# Antibody side chains against a nuclear transport factor 2 family protein

The target was a nuclear transport factor 2 family protein from Streptacidiphilus.

Target sequence: MNSSPGHPPDTLLPTPVRRLLDAVDRGDSDAFAELFGTDGVVDDWGRVFVGREQVRDWSDREFLGLNGRLTVHRWSTQPPPVLIVTIGTDGGYNGPSTLTFTLSPDGEGIDRMAMTD

Starting antibody Fv, with heavy (H:) and light (L:) chains each numbered sequentially: VH: QVQLVQSGAEVKKPGSSVKVSCKASGGSFSSNPYSWVRQAPGQGLEWMGGIYVLIDEANYAQKFQGRVTITADESTSTAYMELSSLRSEDTAVYYCARKRGRLAAGNALAIWGQGTMVTVSS VL: DIQMTQSPSTLSASVGDRVTITCRASQSGKNNFAWYQQKPGKAPKLLIYKASSLASGVPSRFSGSGSGTEFTLTISSLQPDDFATYYCQQFKGGLYTFGGGTKVEIK

A model of the two together, with the target as the first chain:
Amino acid sequence: MNSSPGHPPDTLLPTPVRRLLDAVDRGDSDAFAELFGTDGVVDDWGRVFVGREQVRDWSDREFLGLNGRLTVHRWSTQPPPVLIVTIGTDGGYNGPSTLTFTLSPDGEGIDRMAMTD
Amino acid sequence: QVQLVQSGAEVKKPGSSVKVSCKASGGSFSSNPYSWVRQAPGQGLEWMGGIYVLIDEANYAQKFQGRVTITADESTSTAYMELSSLRSEDTAVYYCARKRGRLAAGNALAIWGQGTMVTVSS
Amino acid sequence: DIQMTQSPSTLSASVGDRVTITCRASQSGKNNFAWYQQKPGKAPKLLIYKASSLASGVPSRFSGSGSGTEFTLTISSLQPDDFATYYCQQFKGGLYTFGGGTKVEIK
């Protein structure tokens, strides 16, 4: 696991993970959801949202719609990519989380982002 | 569903220490905070502190700073709270609690242990 | 230091009454705010999270409202099961702060 204050250098993260962090920084649920495929999944501590529309709707209600923020503390670029973060929201969860990613086979999108302890 | 099972009641003398355990079962041990909340007889709820296992950080309420130590053992899925230099005013039920693992549920303490009575008397 | 003022401390009511309990926080926690019910000898039970969201299994006669520093728990029609002590709680800066409690007693 690598660690650094702030965001990891762009060259150390797979492109779709970097783009996801950029979308979070902008509060852009559309850009966030676009990174997921047709069957792409957000797994929110076991609550599963499938496909771009469900992911966008979830983000608007429960993540970026609550001013969701990520501070990355540690990361791995080996499959599956893993980020150790602090999540901030306005009214929702505030605290640490492990974000685990499954990338699409071509490496250009996200098939799954799991948020766990 | 996650369940929190606490150690049994304890009777302690003033000046001693007590260590209460809180074992998580029925789900995976969480790296999110385990909080400790106490309640003296006839009194309100009082947050003592908690631990973020994932980032190895404990936070303590100012009142308990210096007397409380909160730890976790991932291999046994158990959180601990140790209170030192006990006084009669520390007689209370001690609860462990944690949030439900859902982003939108916030930090609210949804899952509680059954409580551990600690009696401090000569 | 966050201070939490919960009122009233004790409330006498009859079955069917509308009950209102208030909490004021000295600082805003941006609606990271919860209400709990506790009966004698039992652990607290989460009623409301995120200021106004009902926890699983909580009857719809319970509702939460407010934002910023002022929050209200309402029981629209008090039932026998609702005679209990109620606590508000704010989360801010990694710290939990509970209100002093409101004991709801049978009139």

Every structure and every change in binding described here was predicted by computation, and none was measured.

## CDR-H3 and the target loop around Y93

We began with H:G106S. This glycine in CDR-H3 only grazed the target's G91, G92 and Y93 (target residues carry no prefix). Predicted binding was greatly reduced relative to the starting design, which served as the reference, our best design so far. The mutant could not be placed on the target with confidence. Perhaps there was no room for even a small side chain, or the loop needed a backbone shape that glycine adopts most easily.

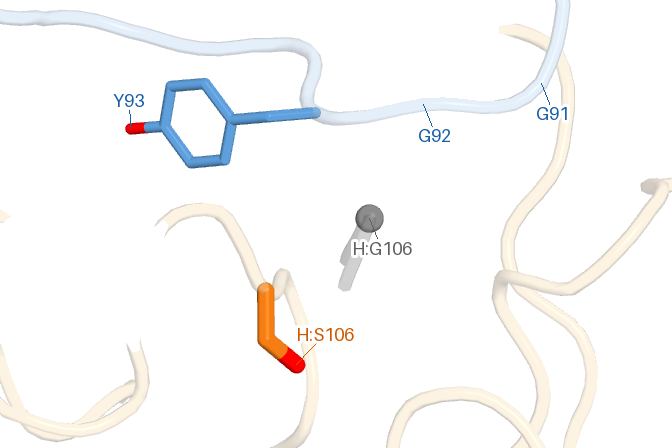
The H:G106S swap beside target G91, G92 and Y93, with the old residue in gray, the new one in orange and the target in blue. Each close-up shows one of several predicted models, with close polar atoms joined by dashes; the text goes by what most predictions agree on, which may be fewer bonds.

The next mutant, H:G106I, put a branched hydrophobic side chain at the same lightly touching position. Again, predicted binding was sharply reduced, and no reliable pose emerged. Since polar and hydrophobic replacements fared alike, the likely issue was having a side chain there at all.

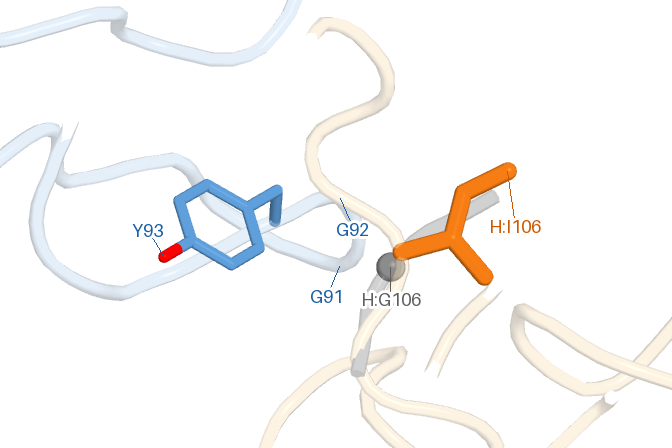
H:G106I, laid onto the reference pose, with target G91, G92 and Y93.

Then came H:L103F together with L:K30G. H:L103 lay against target W58, F63, I87, Y93 and M115, and its backbone hydrogen-bonded to D44 and Y93. In CDR-L1, L:K30 formed a salt bridge with target D90. The pair left predicted binding much reduced, with no trustworthy placement. A rigid ring may have fitted the hydrophobic pocket poorly, and glycine could not reach D90 as lysine had, but the two effects could not be separated.

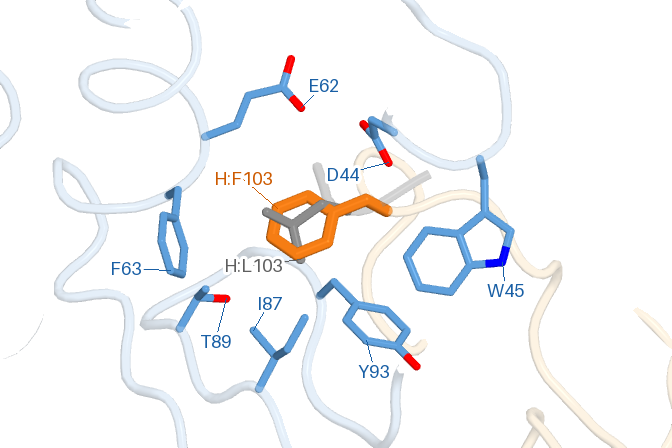
H:L103F among target D44, W45, E62, F63, I87, T89 and Y93.

## Around target R47 and D117

The following mutant combined H:R102G and H:A104D. H:R102 pressed against target R47, bringing two positive charges together, while H:A104 rested on E62 in a target helix.

Predicted binding was improved, and this mutant became the reference. H:G102 just brushed D44 and W45, and H:D104 made a salt bridge with R47 and a backbone hydrogen bond to E62. Trading repulsion at R47 for attraction plausibly explained the gain, though neither swap was tried alone. It came despite the aspartate's closeness to acidic D44 and E62, and despite the loss of the salt bridge from L:K30 to D90.

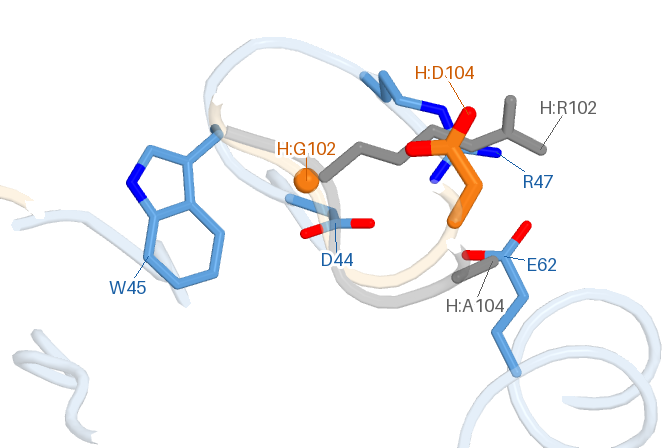
H:A104D and H:R102G with target D44, W45, R47 and E62.

With H:G101E, we came to a glycine that had only faint contact with target W45. Predicted binding was essentially unchanged, so the swap was not kept. The glutamate lay against W45 but also approached the negative charge of D117, and the added packing and the repulsion may have cancelled out.

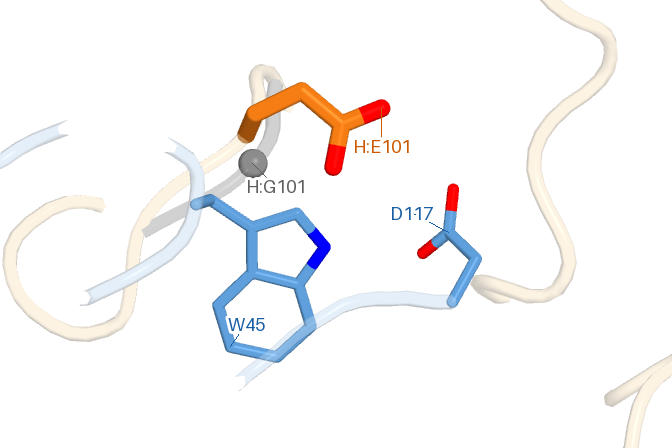
H:G101E near target W45 and D117.

In CDR-H1, H:N32E replaced an asparagine that, in the current reference, scarcely reached target D117. This too left predicted binding about the same, and the reference stood. The glutamate sat near the like charge of D117 at no evident cost, perhaps because its flexible side chain could turn toward solvent.

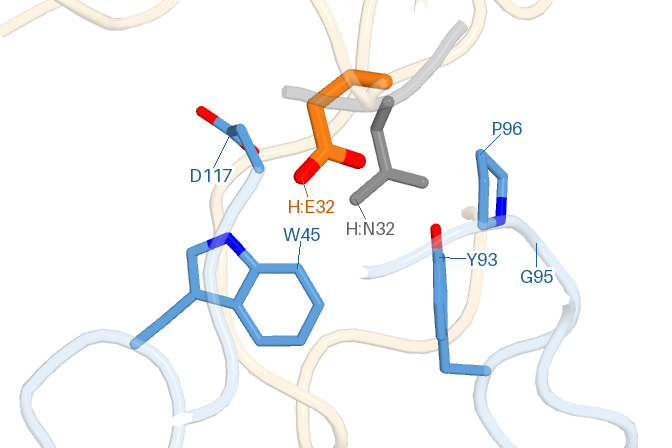
H:N32E with target W45, Y93, G95, P96 and D117.

## Within CDR-L1

The swap L:F33L changed a residue that had no consistent contact with the target. Predicted binding was improved, and we carried this mutant forward as the reference.

The leucine made no consistent contact either, so the effect was presumably indirect. H:K99 gained a hydrogen bond to the backbone of target N94, and H:N107 gained one to the backbone of G92. H:L103 picked up I87 while losing W45 and F63. A smaller side chain within the light chain may have let the neighboring loops settle differently.

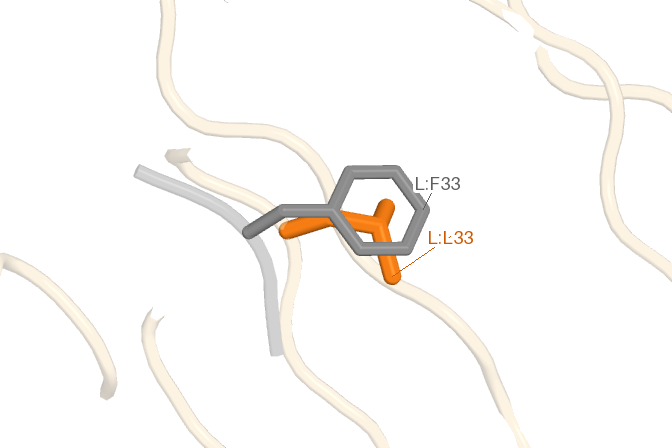
L:F33L, with no target residue near enough to be drawn.

## CDR-H3 and CDR-H2, from target W45 to P96

Next we made H:R100L, H:G102L and H:D104R together. H:R100 grazed target Y93, H:G102 lightly touched D44, W45 and Y93, and H:D104 held the salt bridge to R47. Predicted binding was severely reduced, and the model found no dependable pose. Arginine at H:104 would have restored a positive charge facing R47, which made it a natural suspect, although either leucine could also have disturbed the loop.

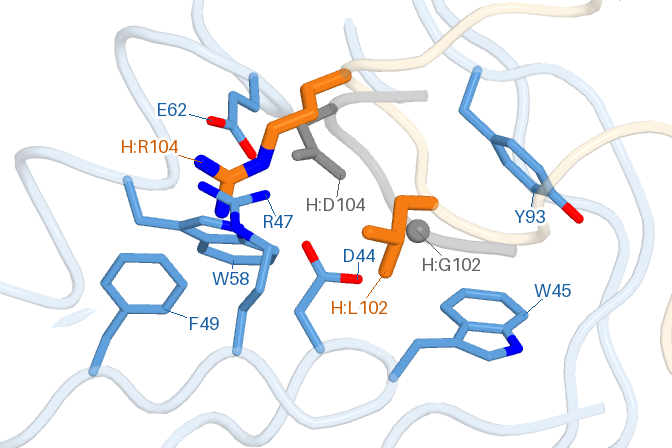
H:D104R and H:G102L, laid onto the reference pose, with target D44, W45, R47, F49, W58, E62 and Y93.

Another mutant paired H:Y52V with H:N107S. The tyrosine, in CDR-H2, covered target G95 and P96. The asparagine lay against N94 and hydrogen-bonded to the backbones of G92 and N94.

The result was a large reduction in predicted binding. Valine had no lasting contact with the target, serine kept only the bond to G92, and H:L54 lost its backbone hydrogen bond to target R74. Aromatic rings stack well on proline, and asparagine reaches farther than serine, so both shortenings may have contributed.

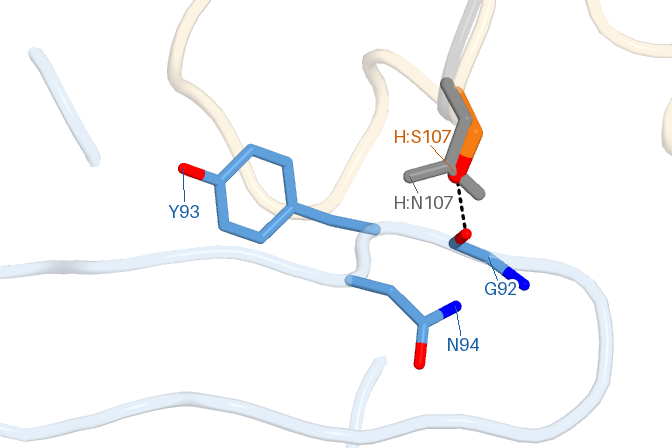
H:N107S beside target G92, Y93 and N94.

We returned to the glycine at H:101, now skimming target W45 and Y93, with H:G101D. Predicted binding was strongly reduced. Like the earlier glutamate, aspartate touched W45 and sat near D117, and here the hydrogen bonds gained with L:F33L disappeared. The shorter side chain may have had less freedom to move its charge away. However, the two acids were tried on different references, so length was not the only difference.

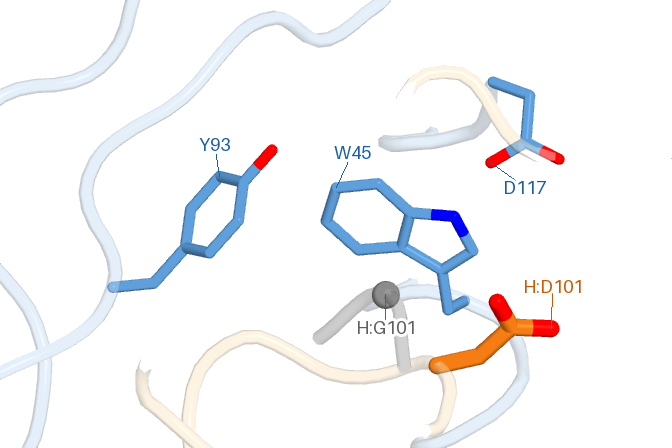
H:G101D with target W45, Y93 and D117.

The opposite charge arrived with H:G101R and H:G102R. Both glycines had only slight contact with target W45 and Y93, and H:G102 also with D44. For this pair, predicted binding was greatly reduced. H:R101 leaned on W45 and formed a salt bridge with D117, but H:R102 again met the positive charge of R47, and H:L103 lost contact with I87. The repulsion may have outweighed the new salt bridge, although arginine at H:101 was never tested alone.

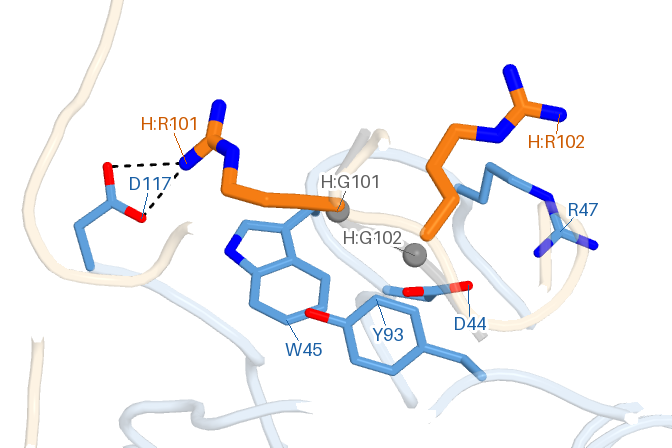
H:G102R and H:G101R among target D44, W45, R47, Y93 and D117.

## The pocket at target W58 and its surroundings

We then combined H:G101L, H:L103M and L:K30Y. H:G101 still only skimmed target W45 and Y93. H:L103 sat against D44, W58, E62, I87 and M115, and L:K30 was once more in a salt bridge with D90.

Predicted binding was improved, giving us a new reference. H:L101 nestled against W45 and Y93 without bringing a charge near D117. H:M103 kept the leucine's contacts, including the backbone hydrogen bond to D44, and also reached F63 and Y93. L:Y30 rested on D90 with no salt bridge. Better hydrophobic packing, helped by methionine's flexibility, was a likely explanation, but the credit belonged to the three swaps as a group.

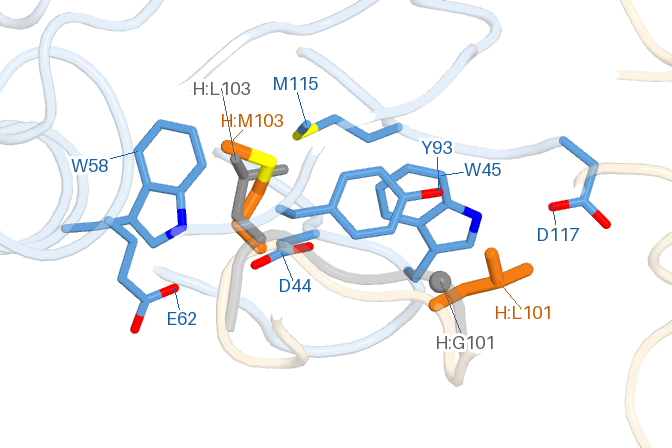
H:L103M and H:G101L with target D44, W45, W58, E62, Y93, M115 and D117.

The swaps H:I55A and H:D104V followed. In CDR-H2, H:I55 lay across target H73 and P96, while H:D104 was still paired with R47. Here predicted binding was much reduced. Alanine only just reached H73, and valine touched R47 but could not complement its charge. Neighboring H:L54 also lost its contacts with P96 and S97 and its hydrogen bond to R74. Two separate patches seemed to have loosened, and either could have driven the drop.

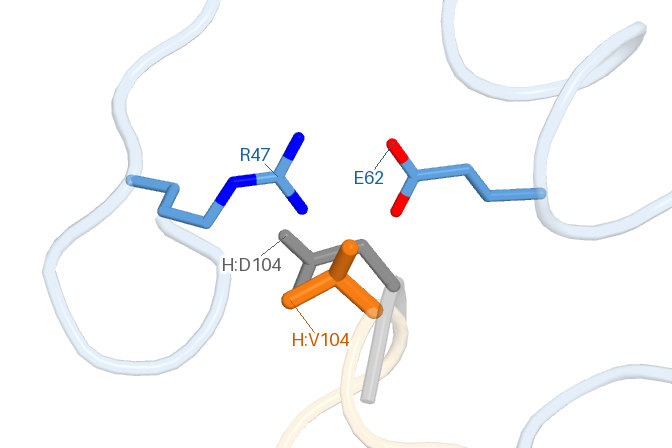
H:D104V beside target R47 and E62.

A further mutant carried H:I55K, H:G106Q and L:Y30A. The isoleucine contacted target H73 and P96, the glycine grazed G92 and Y93, and the tyrosine rested on D90. Predicted binding was reduced by a wide margin, and the antibody shifted on the target. None of the new residues kept a stable contact, H:Y52 came away from G95 and P96, and H:L54 lost its bond to R74. This agreed with the earlier results at H:106, though the other two swaps also gave up packing.

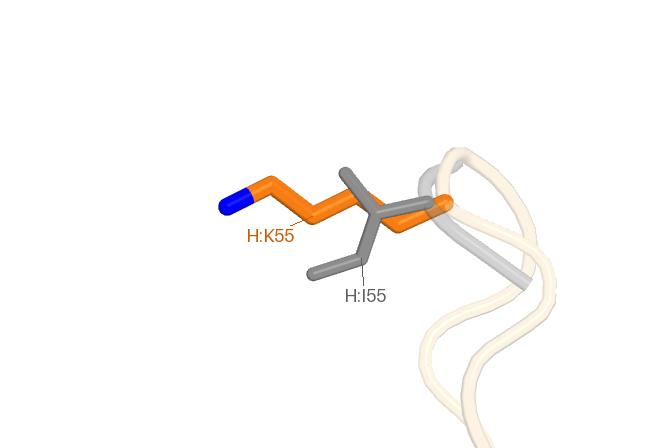
H:I55K, with the reference antibody laid onto the new pose and no target residue close enough to be drawn.

## The whole interface

The best design overall carried H:G101L, H:R102G, H:L103M, H:A104D, L:K30Y and L:F33L. Its predicted binding was greatly improved over the start, and its interface was modelled with confidence.

Final sequence: VH: QVQLVQSGAEVKKPGSSVKVSCKASGGSFSSNPYSWVRQAPGQGLEWMGGIYVLIDEANYAQKFQGRVTITADESTSTAYMELSSLRSEDTAVYYCARKRLGMDAGNALAIWGQGTMVTVSS VL: DIQMTQSPSTLSASVGDRVTITCRASQSGYNNLAWYQQKPGKAPKLLIYKASSLASGVPSRFSGSGSGTEFTLTISSLQPDDFATYYCQQFKGGLYTFGGGTKVEIK

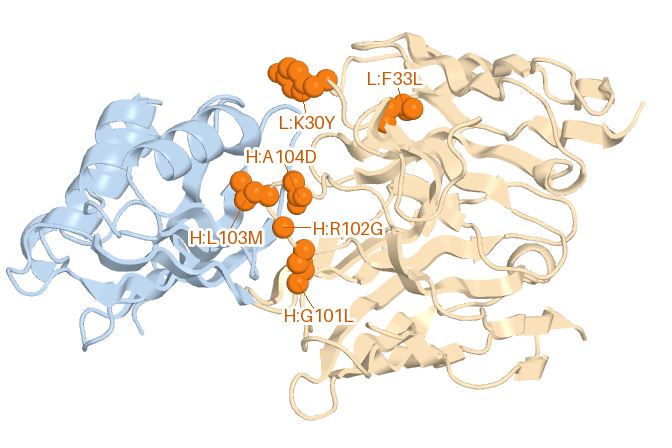
The whole final complex, with the target in pale blue, the antibody in pale orange and the side chains that differ from the start as orange spheres.

What did this target want? The predictions favored a flexible hydrophobic side chain at H:103, in the pocket lined by target W58, F63, I87, Y93 and M115. Beside it, they favored leucine at H:101 against W45 and Y93, glycine at H:102, and an acid at H:104 to pair with R47.

Around that center, the favored designs kept an aromatic H:Y52 and hydrophobic H:L54 and H:I55 over target P96, with H:K99 and H:N107 hydrogen-bonding to the loop from G92 to N94. In the light chain, tyrosine at L:30 served against D90 without a salt bridge, and leucine was preferred to phenylalanine at L:33.

The predictions argued against positive charge facing R47, phenylalanine at H:103 and shorter side chains at H:52, H:55 or H:107, although all of that evidence came from combined swaps. The clearest warnings, from single swaps, were to avoid aspartate at H:101 and to leave H:106 as glycine.